Designing a minibinder against UgpC

This site poses the problem of covering a broad, mixed surface with a small protein: aromatic and aliphatic side chains lie among polar and charged groups, which are costly to bury without a partner. The target was UgpC, the ATP-binding protein of a bacterial sn-glycerol-3-phosphate importer, and the binder had 67 residues. All structures and binding changes came from computational prediction, with nothing measured at the bench.

Target sequence: MSLEISDVSLRASKRLLIDKLSLSVAPGEIASIMGPSGCGKSTLLAWLCGALPEGITGSGTVMLAGERISDRPMEQRGIGLLFQDDLLFPHMNVENNLAFGLPAGLSRSERQHRIQNALRAAQLEGYDKHAPSQLSGGQRARISLMRTLLAEPKALLLDEPFSKLDAHLRGQVREFVFTTIQQRNIPALLVTHDRQDCPERIITLETNDTVSVKND

Starting binder sequence: NPFNPLIRMEIKGDIATLFIRSLDTGELYDKKRYPITQAMLYLAALLPGVKFEEYKKDGYKYIVIRK

Backbone model:
């Protein structure tokens, strides 16, 4: 189940942010996009997940698992997003935060089973009733990833996912995220401006109305 | 459902403010401000496995409700 991006062009008003970008991300692969602020990295992610704001236009196609998703509303694309801030609700304990990510239509026993599996994968068994304020930044990041994966996305987008972590936590959280993506065998696209966040393939965007691709 | 947050987004120019409340009590427990593209990504990051309803009145644009 690959993510295929074809001839994507994004324009904010009169500024061309991205011009005819094409790339393919294989299952379990993490492709990285680098570029300076304002070059269109987050705008590309917004277009891919169907969240492009008014005032920005986009063209091109997105295929995921052999299906065209670029004309679907965001809730129907099957894309998970790991945002730069964690998204844990402070009034809900860890168990309830994880439950927020679950798809509809599951029995209570299935919900509980999946929540416990997510806790085990995050190495946080026994934290069910803890508040998010009782977690370290690294623990919060792991729970945030597991909540996103409980929706069973077919692709994962990562928008500066490590930028808010203290330096000593970044390496451990990066390893957890990358290992988990590879184990789930889903395509992932990582946006960052820190080269240390880039595991393998790097695509560099430019800000001068031209997109150039630079492979490592 | 006690898990249902109420999230409203107010857009002024190119900045969006997200108000995260408890649906049960109406208590505000988080307020976040982002450039509009980042705010849309915030909403997108919450939507897999949830339902949201677009609401355009008095500066609000989106409401995210877990089903």
């Amino acid at each position: 189940m690959s993510l295929e991006i074809s001839d994507v062009s994004l324009r904010a008003s009169k500024r061309l942010l991205i011009d005819k970008l094409s790339l393919s991300v294989a299952p379990g692969e993490i492709a990285s996009i680098m570029g300076p602020s304002g070059c269109g990295k987050s705008t590309l992610l917004a277009w891919l997940c169907g969240a492009l704001p008014e005032g920005i236009t986009g063209s091109g196609t997105v295929m995921l698992a052999g299906e065209r998703i670029s004309d679907r509303p965001m809730e129907q694309r099957g894309i998970g997003l790991l945002f730069q801030d964690d998204l844990l609700f402070p009034h809900m304990n860890v168990e309830n935060n994880l439950a927020f990510g679950l798809p509809a239509g599951l029995s209570r026993s299935e919900r509980q089973h999946r929540i416990q599996n997510a806790l085990r994968a995050a190495q946080l068994e026994g934290y069910d009733k803890h508040a998010p304020s009782q977690l370290s930044g690294g623990q919060r990041a792991r729970i945030s990833l597991m909540r996103t994966l409980l929706a069973e996305p077919k692709a994962l987008l990562l928008d500066e996912p490590f930028s808010k972590l203290d330096a000593h936590l970044r390496g451990q959280v990066r390893e957890f995220v990358f290992t988990t993506i590879q184990q789930r065998n889903i395509p992932a696209l990582l946006v960052t401006h820190d080269r240390q966040d880039c595991p393998e393939r790097i695509i560099t965007l430019e800000t001068n109305d031209t997109v150039s691709v630079k492979n490592d | 459902n006690p898990f249902n947050p109420l999230i409203r987004m107010e857009i002024k120019g190119d900045i969006a403010t997200l108000f995260i409340r408890s649906l049960d009590t109406g208590e505000l427990y988080d307020k976040k401000r982002y450039p509009i593209t980042q705010a849309m990504l915030y909403l997108a990051a919450l939507l897999p496995g949830v339902k949201f309803e677009e609401y355009k009145k008095d500066g609000y644009k989106y409401i995210v409700i877990r089903k």

Each variant was compared with the parent sequence, the best design up to that point. Changes always refer to binder residues.

The first variant combined Tyr29 to Met with Lys32 to Glu, both in the third strand, and ranked far worse. Tyr29 had rested against the target's Phe89, Pro90 and His91, while Lys32 had no regular partner. No reliable complex was predicted. Losing the aromatic ring was a plausible cause, but the charge reversal could also have contributed.

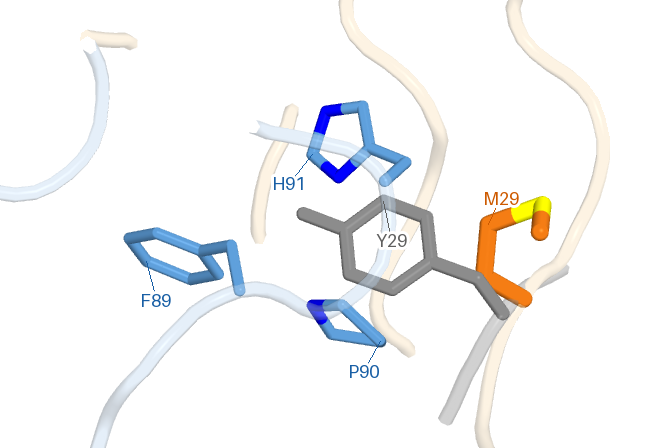
Tyr29 to Met overlaid on the parent's pose near target Phe89, Pro90 and His91, with the old side chain gray, the new one orange and target residues blue. Each close-up shows one of several predicted models, with close polar atoms joined by dashes; the text counts only contacts that most of the models share.

Ile20 to Leu in the second strand, together with Thr37 to Ser in the helix, was inferior by the score. Leu20 lost isoleucine's contact with target Phe89. Ser37 only grazed target Pro53, whereas threonine had packed against target Ser42, and the hydrogen bond from binder Gln38 to Ser42 also disappeared. Both changes thinned the packing, so either could have been responsible.

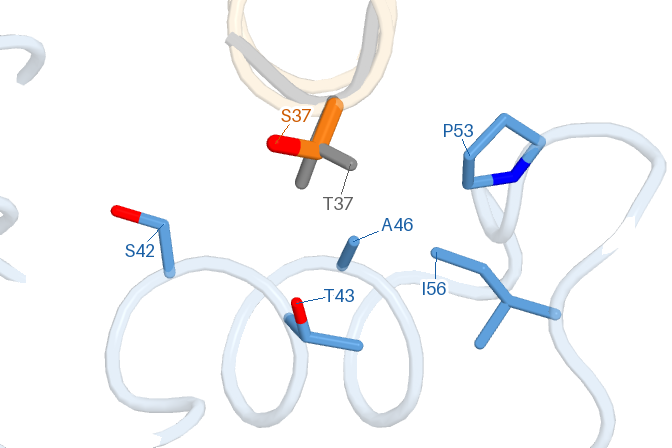
Thr37 to Ser, with target Ser42, Thr43, Ala46, Pro53 and Ile56.

With Gln38 to Ser and Leu46 to Glu, both in the helix, binding was predicted to be much weaker. Gln38 had hydrogen-bonded to target Ser42 and touched Phe83, and Leu46 had lain against target Leu87 and Phe89. The variant shortened a polar side chain and added a charge, but without a trustworthy pose their effects could not be separated.

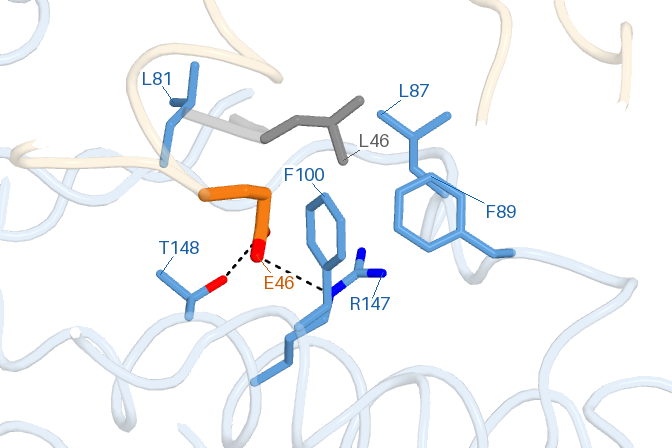
Leu46 to Glu, with target Leu87, Phe89, Arg147 and nearby residues.

Pairing Ser22 to His in the second strand with Leu41 to Met in the helix ranked far worse. His22 packed against target His91, which serine had only brushed. Met41 kept leucine's contacts with target Ser42, Leu45, Ala46, Leu81 and Phe83, and also reached Asp159. Elsewhere, binder Phe3 left target Met92 and Asn96, and binder Pro5 left Phe89, though other contacts formed. These exchanges did not clearly explain so large a drop.

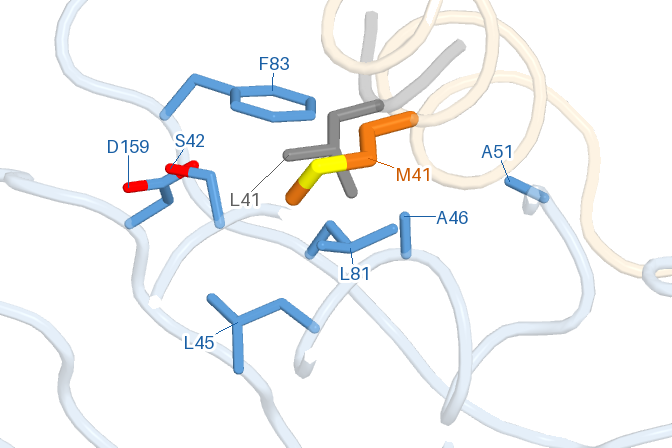
Leu41 to Met, with target Leu45, Leu81, Phe83, Asp159 and their neighbors.

Arg66 to Met, in the C-terminal loop, left the ranking essentially unchanged. Neither side chain consistently touched the target, so this charge seemed to matter little. The change was not kept.

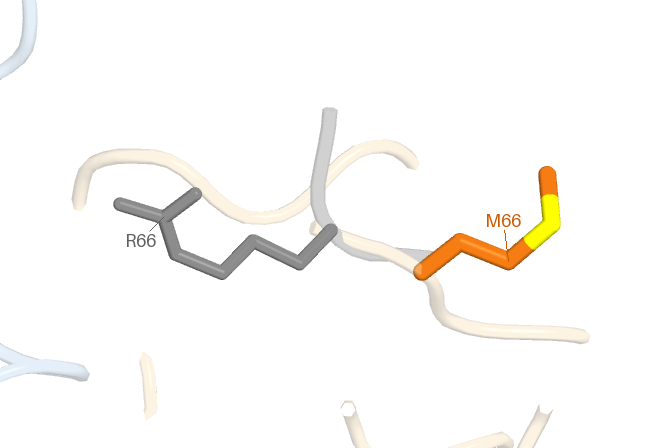
Arg66 to Met, with the parent overlaid on the new pose and no target residue close enough to draw.

The helix variant Ala45 to Leu was predicted to bind far more weakly. Alanine's methyl group had sat against target Leu81, and with leucine no dependable pose emerged. The helix probably lay too close to the target here to admit a larger side chain.

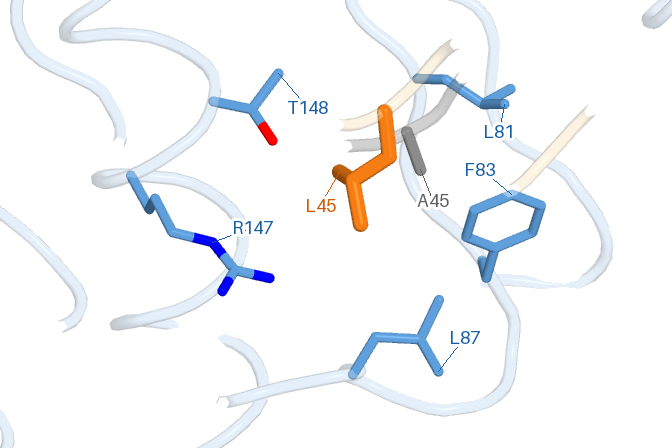
Ala45 to Leu, with target Leu81, Phe83, Leu87, Arg147 and Thr148.

Ile20 to Val plus Tyr34 to Pro proved markedly inferior by the score. Ile20 had touched target Phe89, and Tyr34, in the third strand, had packed on target Phe83 and hydrogen-bonded to Asp85. The complex could no longer be placed with confidence. Proline lacks both the aromatic ring and the hydroxyl and can disrupt a strand, although the shorter valine may have shared the blame.

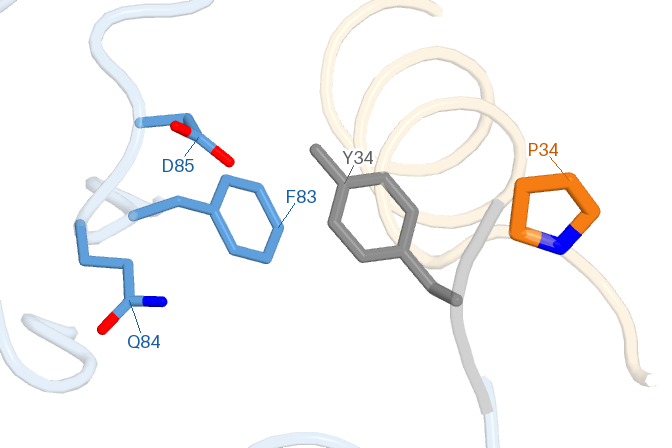
Tyr34 to Pro, with target Phe83, Gln84 and Asp85.

Changing Tyr42 to Leu in the helix ranked much worse. Tyrosine had covered target Phe83 and Leu87, and the leucine variant had no convincing pose. Hydrophobicity alone was apparently insufficient, suggesting a need for the ring's reach or flat face.

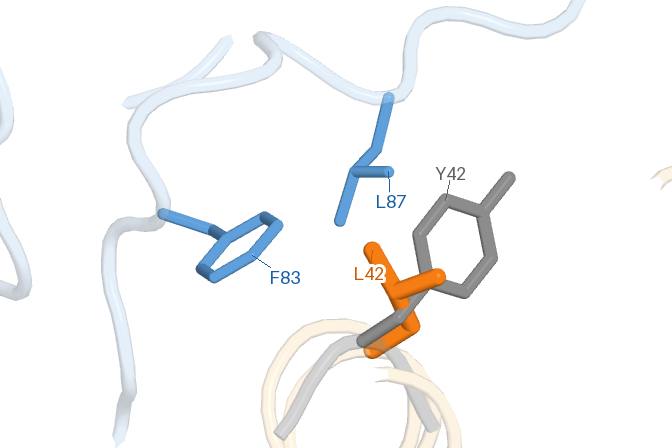
Tyr42 to Leu, with target Phe83 and Leu87.

Pro48 to Phe, in the loop after the helix, was predicted to bind far more tightly. Proline had only skimmed target Ile79 and Ala151, whereas phenylalanine packed against Gly78, Ile79, Gly80, Ala151 and Pro153. Glycines leave the backbone accessible to a flat ring, which probably filled an underused nonpolar patch. This variant became the parent sequence.

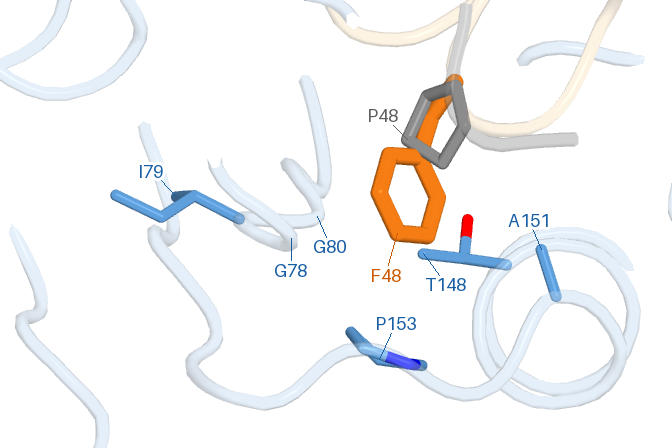
Pro48 to Phe, with target Gly78, Ile79, Gly80, Thr148, Ala151 and Pro153.

On that parent, Ala45 to Ile ranked far worse. Alanine had contacted target Leu81 and Leu87, while isoleucine met Leu81 and Phe83. Binder Leu41 lost target Ser42, and binder Phe52 moved from target Met74 to Glu75. As with leucine, the extra bulk seemed to disturb the seating of the helix.

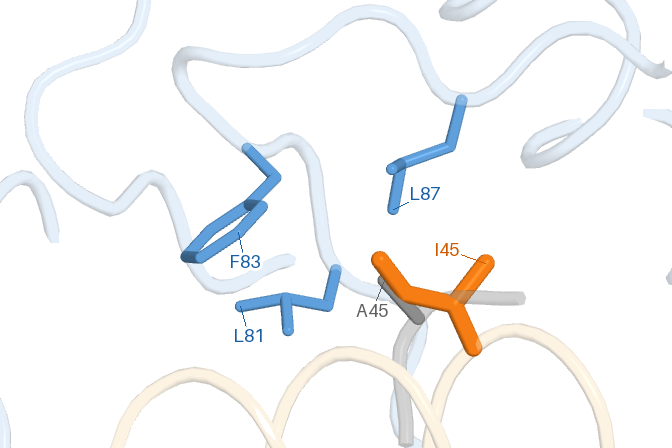
Ala45 to Ile, with target Leu81, Phe83 and Leu87.

Much weaker binding was predicted for Tyr29 to Asp combined with Tyr34 to Glu. Asp29 lost tyrosine's contact with target His91. Glu34 gave up target Phe83 and Asp85 and scarcely reached Ser42. The whole binder shifted, with its Pro5 and Ile20 leaving target Phe89. Lost aromatic packing and repulsion from Asp85 were both plausible causes.

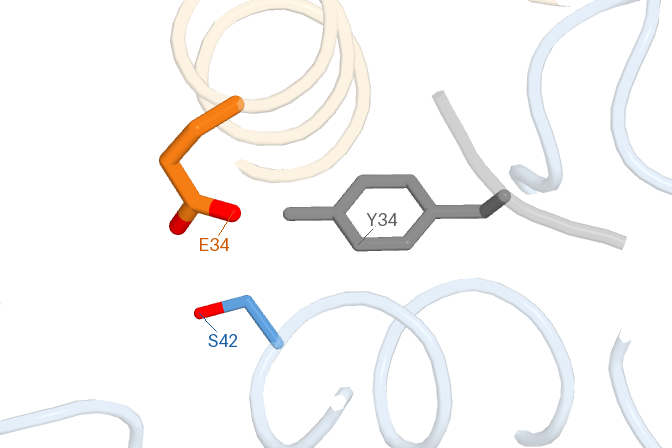
Tyr34 to Glu near target Ser42, with the parent overlaid on the new pose.

Tyr34 to His alone was far inferior by the score. The packing and hydrogen bond at target Phe83 and Asp85 gave way to an uncertain pose. This isolated the importance of Tyr34: histidine is also aromatic and can donate a hydrogen bond, but was perhaps too short to serve both partners.

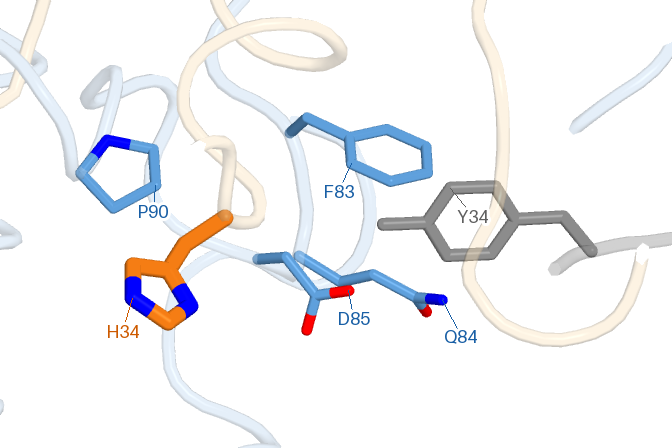
Tyr34 to His overlaid on the parent's pose, with target Phe83, Gln84, Asp85 and Pro90.

A variant carrying Pro2 to Ser near the N-terminus and Ala44 to Asp in the helix ranked far worse. Ser2 lost the backbone hydrogen bond that Pro2 had made to target His91. Asp44 pressed against target Cys49 and Met74, which alanine had touched only lightly. A carboxylate in those nonpolar surroundings was probably costly, though it was never tested alone.

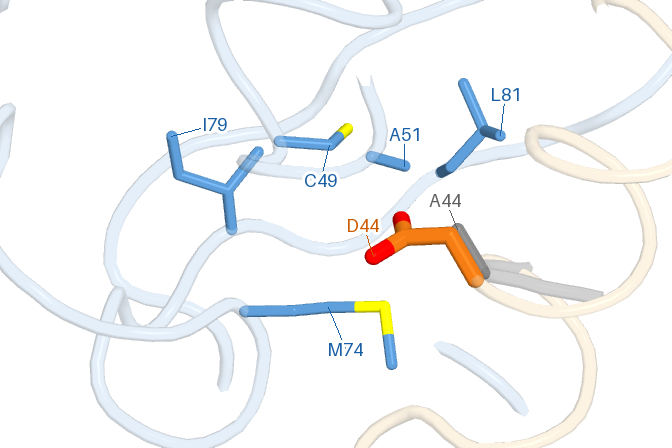
Ala44 to Asp, with target Cys49, Ala51, Met74, Ile79 and Leu81.

Pro5 to Leu in the first strand, with Lys67 to Arg at the C-terminus, was predicted to bind more tightly. Leu5 spanned target Phe89 and Phe100, where the parent's proline reached only Phe89. Arg67, like lysine, packed on Phe100 and hydrogen-bonded to its backbone, but exchanged target Leu102 for Ala99 as its other backbone partner and lay near the like-charged target Arg111. Binder Lys56 also gained a salt bridge with target Glu54. Neither change could be credited separately, and both passed into the new parent sequence.

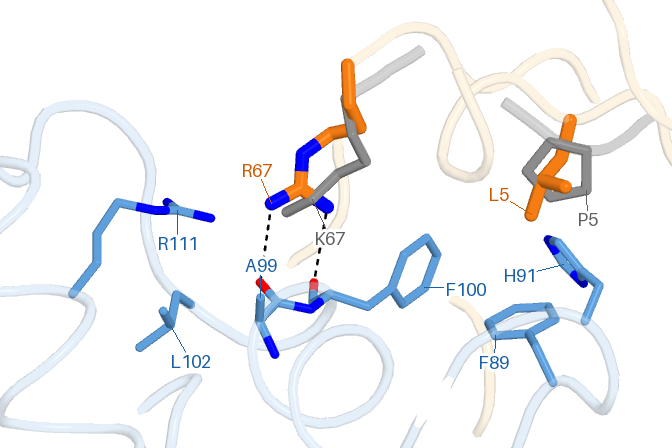
Pro5 to Leu and Lys67 to Arg, with target Phe89, Ala99, Phe100, Arg111 and nearby residues.

Met40 to Ile together with Leu46 to Glu, both in the helix, ranked about level with the parent. Ile40 retained target Ala51 and Pro53. Glu46 kept leucine's packing on target Leu87 and Phe89 and its backbone hydrogen bond to Arg147, and added a salt bridge with that arginine. Losses elsewhere, including the Lys56 salt bridge, may have offset this. Glutamate was thus tolerable here, casting suspicion on Gln38 to Ser in the earlier pairing, although the parent had since changed. The variant was not adopted.

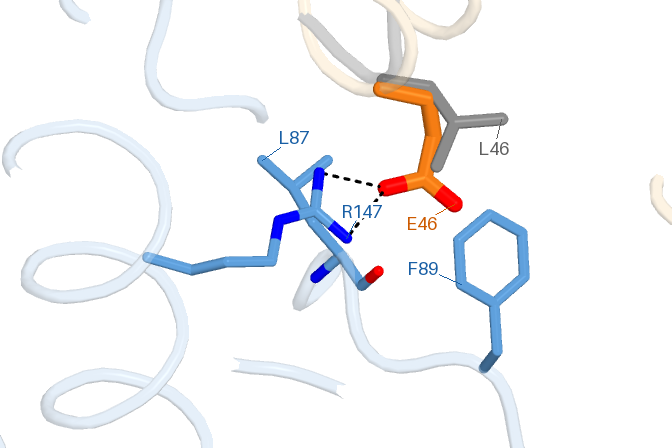
Leu46 to Glu, with target Leu87, Phe89 and Arg147.

Phe3 to Met, in the N-terminal loop, made no appreciable difference to the score. Both side chains lay against target Met92, Asn96, Ala99 and Phe100, so a flexible hydrophobic chain appeared to serve as well as a ring. Phe3 was retained.

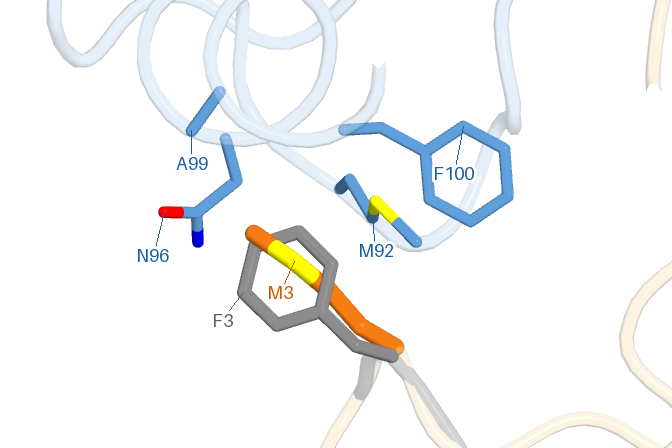
Phe3 to Met, with target Met92, Asn96, Ala99 and Phe100.

The best design carried Pro5 to Leu, Pro48 to Phe and Lys67 to Arg. It ranked far better than the starting binder, and its interface was predicted with confidence.

Final binder sequence: NPFNLLIRMEIKGDIATLFIRSLDTGELYDKKRYPITQAMLYLAALLFGVKFEEYKKDGYKYIVIRR

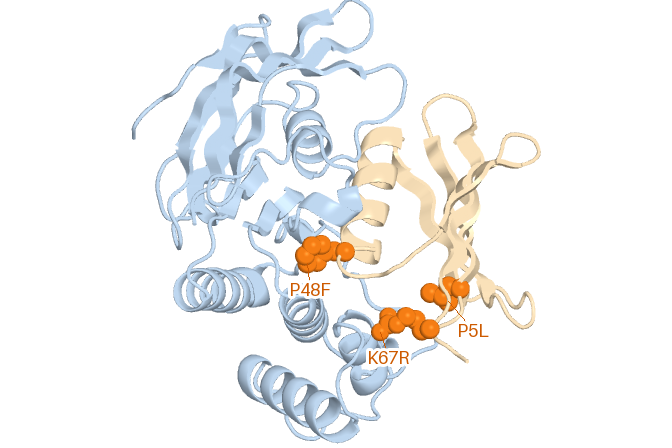
The final complex, with the target pale blue, the binder pale orange and side chains differing from the start as orange spheres.

The predictions favored a closely seated binder helix, with Leu41 against target Leu45, Ala46 and Phe83, a small alanine at 45, and tyrosine at 42 over target Phe83 and Leu87. They also favored Tyr34 spanning target Phe83 and Asp85, and a large aromatic at 48 on the patch formed by target Gly78 to Gly80, Ala151 and Pro153. Hydrophobic side chains at binder positions 3, 5 and 20 suited the surface around target Phe89 and Phe100. Support for Leu5, Ile20, Tyr29, Gln38 and Arg67 came only from paired changes, and positions 3, 40, 46 and 66 allowed some latitude. The predictions argued against added bulk at 45, smaller replacements for Tyr34 or Tyr42 and, less certainly, a negative charge at 44.